Student: The target is a sugar fermentation stimulation protein homolog from Candidatus Marinimicrobia, possibly one domain of it: MRIPGPLIPAEFILRPNRFLAKVRIDGKMVWAHVPDPGRLKELLIPGARVLVQAKNGEKRKTKFALVMVYKGEELVSINTLLPNRFVRFCLDNRQIPELANWTVIKPEFLVGHSRFDFLLGKGRQQMLLEVKSVTLVEDRIAKFPDAVTARGLRHIQHLSEMRQTGYATTVLFIVQRSDADRFQPHWSRDPAFAQALALAQTEGLQILVYSAQITPECMTLQNRLVVDLNSEEWLPV

The starting binder is a nanobody: DVQLQESGGGLVQAGGSLRLSCAASGSVSSLDLMGWWRQAPGKEREFVARIDKDGFTLLADSVKGRFTISIDSAENTLALQMNRLKPEDTAVYYCFAVRRRLYWGQGTQVTVSS

Computed backbone of the complex, before any changes:
């Protein structure tokens, strides 16, 4: 999938809050919006090479969004809006084998008190699909969430509830970097989300995790990651 | 909160028909979807059928072609028409509805004798 440009090289200086970063472009200090609510402590280090996207809007306080970060030679996308567009592209092109026979009925499907990213169809069968962005990788293990996610927890619980009404259910994690082999929920950072995800799998939730290769111009689907929901620390014998 | 009351259960001979109804405390047109589950003795609950606010229906494979789900807006009820009943259809049938949350009825017994 083509990523809209142009992207502008910059240097990360500091992040005073979750929504703002100060960056240097051609020696000038500017403010950029940070679209990812995660802590990003392993990525947004002073002096990090970043890519910003120019934003147009009369009421915007920031003219730029910080959308990509280099970690060594690895390029990581932190644009949380990109995974939903990417998943739609992959679904339309049948690139996700587990979902290849499903078609998009509706994006942004509202049922009960949740809006799910996609309603998929296969004949008369229907699937609720929720997409999650992952940017945290430690020792080749992708972990979600990077910060406690009450909304993510509610979505997992609502998927389990709606499964009781005859929907198939899937959560698809898109890892916006290419340096992971495995996925784990972040047990120590958000044990409630991790427990809900593990329980939902036993109730029939499909969990898919795919990495993507990121260049400034393209996002490309990579291989499925191994999902490890086991945490003996949180499930005593 | 949505309160649900089932009716129309009973004893029927194999090959016979029954019509279940489910009354809701509010307008059925305000619900995102309604449907039916069943539970036979010693078994887990089994999805039977649902209908959404757009009229799209889904039936379980075990009842497809024999059961029909509909909403009667004039009576403000959900209906399940059960034709060509089999002994394996014997169960407690539960109405369910979704508005913000999932709500369940008390259940009605259906017994199909051979």
């Amino acid at each position: 999938m083509r990523i809209p440009g142009p992207l502008i090289p910059a240097e990360f200086i500091l992040r005073p809050n979750r929504f703002l970063a100060k960056v240097r472009i051609d020696g000038k200090m500017v403010w950029a919006h940070v679209p990812d609510p995660g802590r990003l402590k392993e990525l947004l280090i002073p002096g990090a090479r970043v890519l910003v996207q120019a934003k147009n809007g009369e009421k915007r306080k920031t003219k730029f969004a910080l959308v990509m970060v280099y970690k060594g030679e690895e390029l990581v996308s932190i644009n949380t809006l990109l995974p939903n567009r990417f998943v739609r592209f992959c679904l339309d092109n049948r690139q996700i084998p587990e979902l290849a026979n499903w078609t998009v009925i509706k994006p942004e499907f509202l049922v009960g008190h949740s809006r799910f990213d996609f309603l998929l169809g296969k004949g008369r069968q229907q699937m609720l699909l929720e997409v999650k962005s992952v940017t945290l990788v430690e020792d080749r293990i992708a972990k979600f969430p990077d910060a406690v996610t009450a909304r993510g927890l509610r979505h997992i619980q609502h998927l389990s509830e709606m499964r009781q009404t005859g929907y198939a259910t899937t959560v698809l994690f898109i890892v916006q970097r290419s340096d992971a082999d495995r996925f784990q929920p972040h047990w120590s950072r958000d044990p409630a989300f991790a427990q809900a995800l593990a329980l939902a799998q036993t109730e029939g939730l499909q969990i898919l995790v795919y990495s993507a290769q990121i260049t400034p111009e393209c996002m490309t689907l990579q291989n499925r990651l191994v999902v490890d929901l086991n945490s003996e620390e949180w499930l005593p014998v | 909160d949505v309160q649900l009351q089932e009716s129309g259960g009973g004893l029927v001979q194999a090959g016979g028909s029954l019509r279940l109804s489910c009354a809701a405390s509010g307008s059925v047109s305000s619900l995102d979807l309604m449907g039916w589950w069943r539970q036979a003795p010693g078994k887990e609950r089994e999805f039977v059928a649902r209908i959404d606010k757009d009229g799209f229906t889904l039936l379980a494979d075990s009842v497809k072609g024999r059961f029909t789900i509909s909403i009667d807006s004039a009576e403000n009820t959900l209906a399940l028409q059960m034709n060509r009943l089999k002994p394996e259809d014997t169960a407690v049938y539960y109405c369910f509805a979704v508005r913000r949350r999932l709500y369940w009825g008390q259940g009605t017994q259906v017994t199909v004798s051979s």

Where do they meet?

Tutor: At the target's helical stretch from E161 to T165, the following loop residues G166 and Y167, and neighbors including V111, G112, R124 and Q126. Numbering is sequential along each chain, with no antibody scheme. All structures and binding effects here are computed, not measured. Each candidate is built on and compared with the best design so far, the reference.

Student: What does L to Y at position 33 do?

Tutor: Computed binding goes down sharply. L33, in CDR1, rests against the target's T165 and Y167. Tyrosine yields no reliable pose, perhaps because its hydroxyl suits that spot poorly.

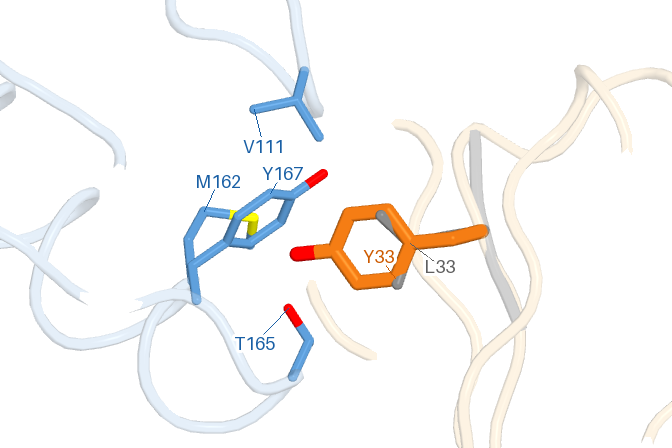
L to Y at position 33, overlaid on the earlier pose near target T165 and Y167, with the old side chain gray, the new orange and target residues blue. In every panel, a dashed line is a polar contact in that particular model; the description keeps to bonds found in a majority of the models.

Student: And V to I at position 28?

Tutor: It is superior by the score and becomes the reference. Neither side chain at this CDR1 position holds a lasting target contact, and binder L102 loses its backbone hydrogen bond to target E161, so the contacts don't explain the gain.

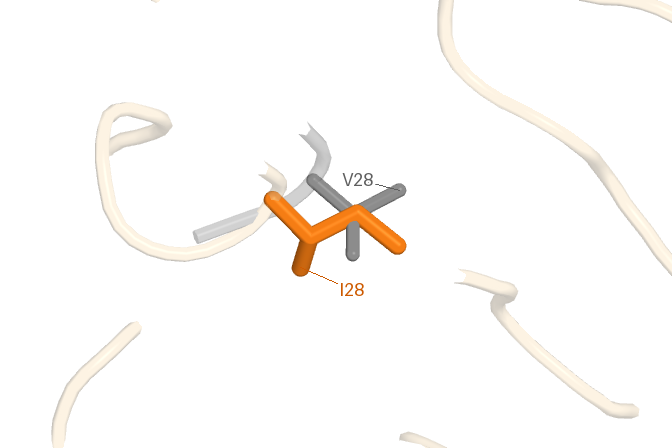
V to I at position 28, with no target residue close enough to draw.

Student: What about R to N at position 50?

Tutor: That is expected to be a much weaker binder. In CDR2, R50 hydrogen-bonds to target Q126 and the T165 backbone while lying against Y167. Asparagine, probably too short to reach, leaves the docking uncertain.

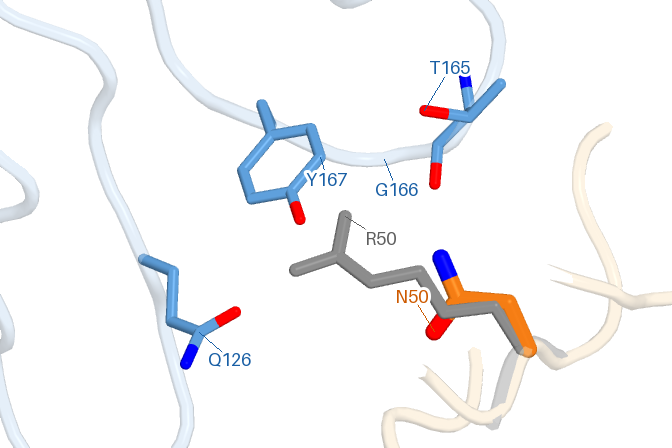
R to N at position 50, overlaid on the earlier pose near target Q126, T165 and Y167.

Student: Suppose we combine L to V at position 33, F to E at 96, R to P at 99 and L to S at 102.

Tutor: The set is predicted to destabilize the complex severely, with no dependable pose. Binder L33, F96 and L102 all lean on target T165, while R99 only grazes G112. Losing so much hydrophobic cover is a plausible cause, but no single mutation can be blamed.

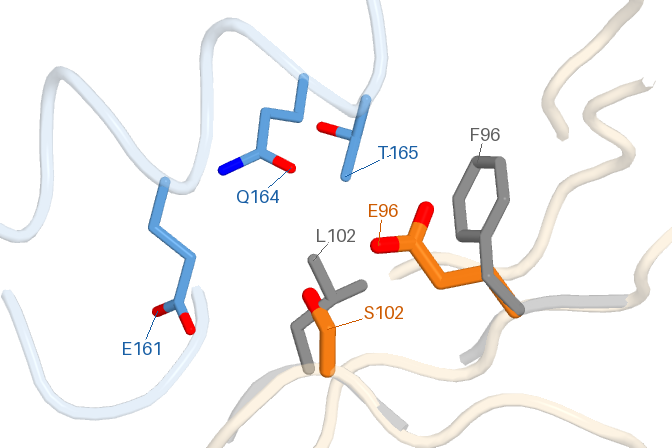
L to S at position 102 and F to E at 96, overlaid on the earlier pose near target E161, Q164 and T165.

Student: How does F to T at position 96 fare alone?

Tutor: It is far inferior by the score, and its placement is unreliable. The CDR3 ring of F96 sits against target T165, and small, polar threonine presumably cannot fill that space.

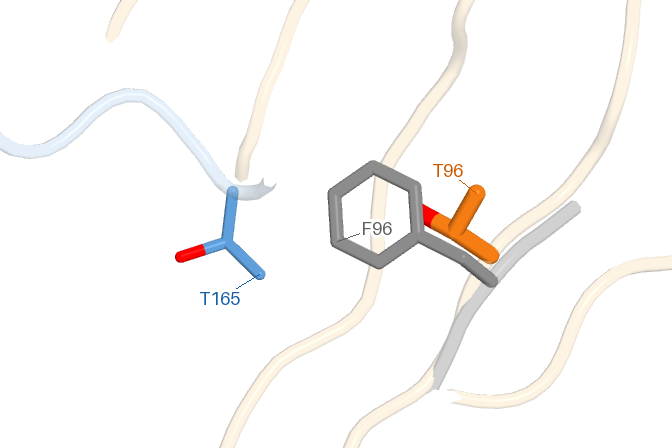
F to T at position 96, beside target T165.

Student: And F to L at position 56?

Tutor: This is expected to reduce affinity. F56 in CDR2 lies against target R124 and Q126, whereas leucine merely brushes Q126. Hydrogen bonds from binder T57 to target R124 and binder R100 to target H113 also vanish. A flat ring seems to support those long polar side chains better.

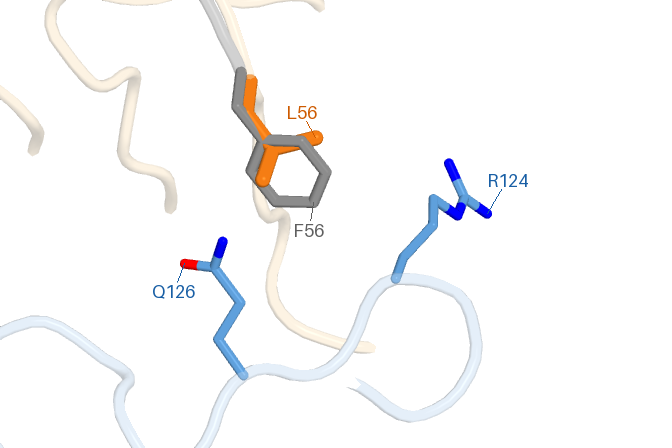
F to L at position 56, beside target R124 and Q126.

Student: What happens with R to K at position 50?

Tutor: Computed binding goes up, making this the reference. Lysine gives up arginine's contacts with target Q126 and Y167 but keeps the hydrogen bond to the T165 backbone. Given asparagine's result, a long, positive donor for that bond seems to matter, though the contacts don't show why lysine beats arginine.

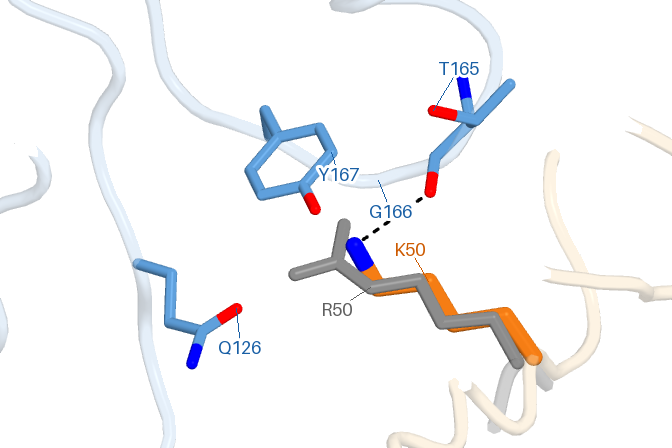
R to K at position 50, near target Q126, T165 and Y167.

Student: Take D to Q at position 32, L to F at 33, T to E at 57 and R to S at 101 together.

Tutor: They are expected to enhance affinity, and all four enter the reference. Binder Q32 keeps the hydrogen bond to the target's G112 backbone and now lies against V111. F33 adds V111 to its target partners T165 and Y167. E57 retains only the backbone bond to target R124, position 101 still has no persistent contact, and binder V98 loses its packing against target M162. Better coverage of hydrophobic V111 may help, but the credit can't be divided.

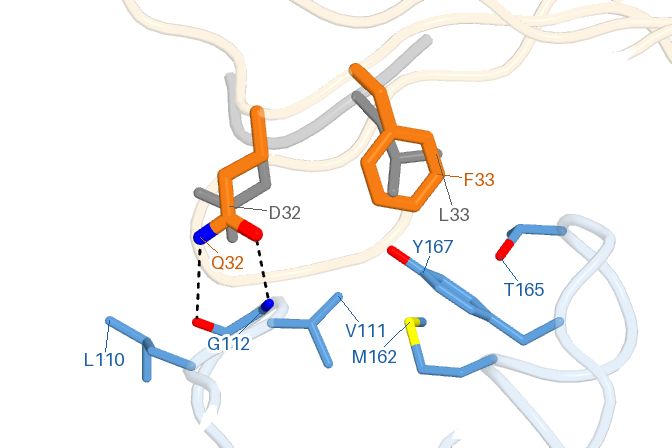
L to F at position 33 and D to Q at 32, near target V111, G112, T165 and Y167.

Student: What does R to G at position 99 change?

Tutor: The candidate is about level by the score, so the reference stays. Either CDR3 residue only skims target G112. Binder V98 regains target M162, while binder R100 loses a backbone bond to target H113 and binder L102 leaves target T165. These shifts may cancel.

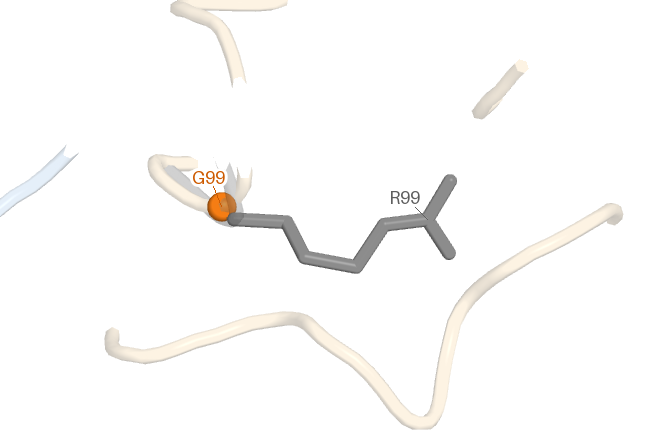
R to G at position 99, with no target residue close enough to draw.

Student: And F to S at position 33?

Tutor: It is predicted to destabilize the complex greatly, leaving no trustworthy pose. Serine likely has too little nonpolar surface to replace a ring spanning target V111, T165 and Y167.

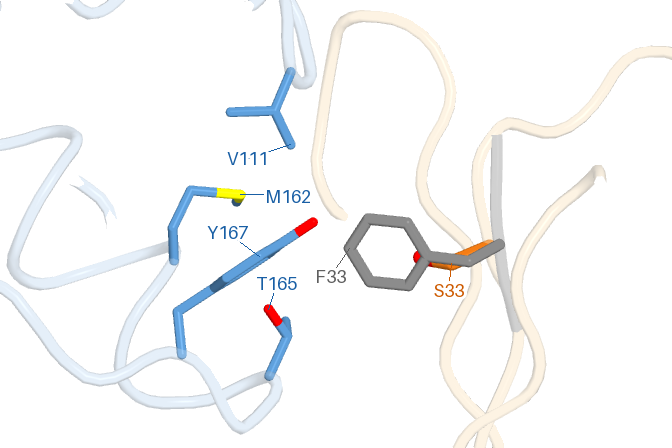
F to S at position 33, overlaid on the earlier pose near target V111, T165 and Y167.

Student: How about L to R at position 102?

Tutor: Computed binding drops steeply. L102 in CDR3 nestles against target E161 and T165. Arginine could in principle pair with the glutamate, yet no convincing pose emerges, suggesting that compact hydrophobic packing matters more here.

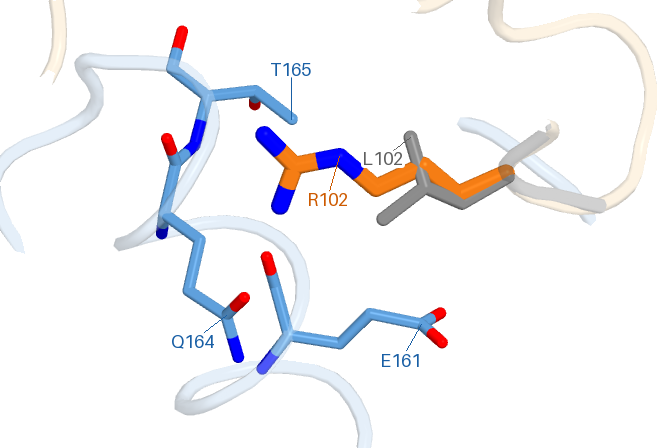
L to R at position 102, overlaid on the earlier pose near target E161, Q164 and T165.

Student: And L to I at position 58?

Tutor: That is expected to be a weaker binder. L58 in CDR2 fits against target R124 and G166, while isoleucine meets Q126 instead. The two are the same size, so branching nearer the backbone probably spoils the fit.

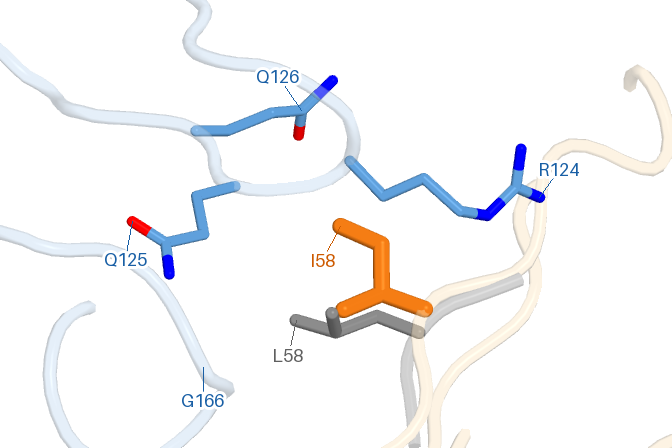
L to I at position 58, near target R124, Q126 and G166.

Student: What about F to Y at position 33?

Tutor: It is expected to reduce affinity considerably. Tyrosine keeps target V111, T165 and Y167 and even adds a hydrogen bond to T165, so the contacts alone don't explain it. Stripping water from the hydroxyl may cost more than the bond repays, which also fits the earlier tyrosine candidate.

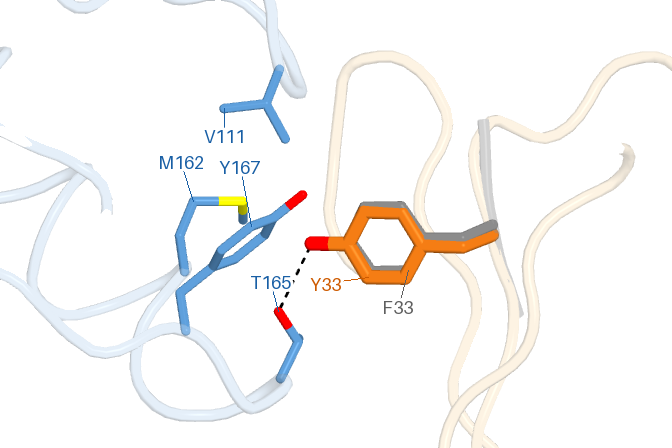
F to Y at position 33, near target V111, T165 and Y167.

Student: And E to D at position 57?

Tutor: Computed binding is essentially unchanged, and the reference stands. Aspartate keeps this CDR2 position's backbone bond to target R124 and adds a salt bridge to it. However, binder F56 loses target Q126 and binder L58 loses target G166, possibly offsetting the charge pair.

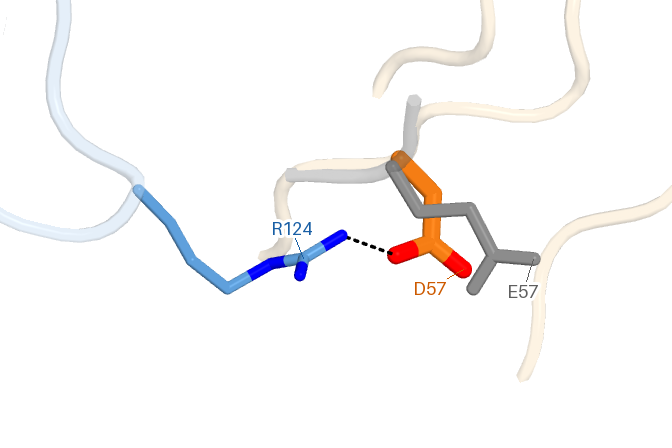
E to D at position 57, beside target R124.

Student: What does V to D at position 98 do?

Tutor: It is far inferior by the score. V98 in CDR3 lightly touches target G112, M162 and T165. Aspartate hydrogen-bonds to the G112 backbone, and binder F33 gains target M162, but binder Q32 loses both target G112 and V111, and framework R45 loses its bond to target Q164. The charge seems to disrupt its neighbors.

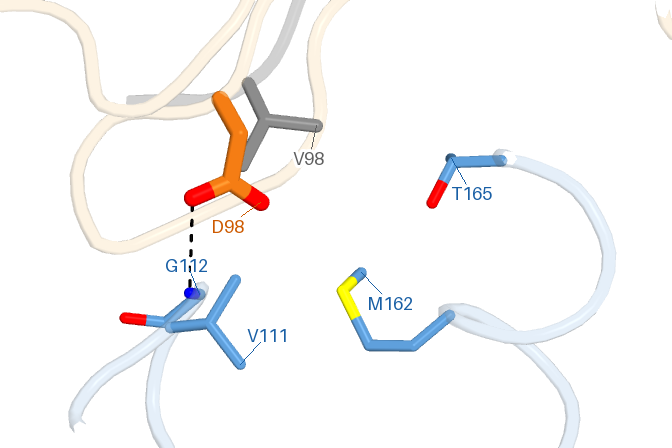
V to D at position 98, near target V111, G112, M162 and T165.

Student: Which design comes out best overall?

Tutor: The one carrying I28, Q32, F33, K50, E57 and S101. It has a confidently modelled interface and is expected to be a much stronger binder than the start: DVQLQESGGGLVQAGGSLRLSCAASGSISSLQFMGWWRQAPGKEREFVAKIDKDGFELLADSVKGRFTISIDSAENTLALQMNRLKPEDTAVYYCFAVRRSLYWGQGTQVTVSS

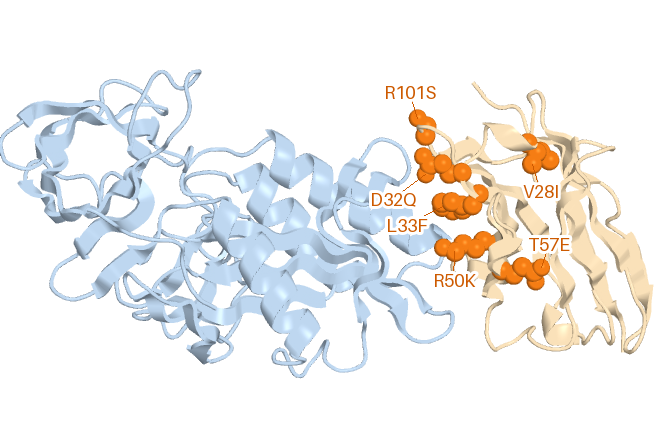
The final complex, with the target pale blue, the binder pale orange and side chains that differ from the start as orange spheres.

Student: So what does this target want?

Tutor: The predictions favor hydrophobic packing around target T165, from phenylalanine at binder positions 33 and 96 and leucine at 102, with lysine at 50 bonding to its backbone. Near target R124, they favor phenylalanine at 56 and leucine at 58, while either acidic residue serves at 57. Binder Q32 and R100 bond to the target backbone at G112 and H113. Framework W37, R45 and F47 hold target Q164 to G166, though no mutation tests them.

The predictions argue against tyrosine or serine at binder position 33, a short side chain at 50, a small polar one at 96, aspartate at 98 and arginine at 102. An added hydrogen bond or salt bridge does not by itself improve computed binding.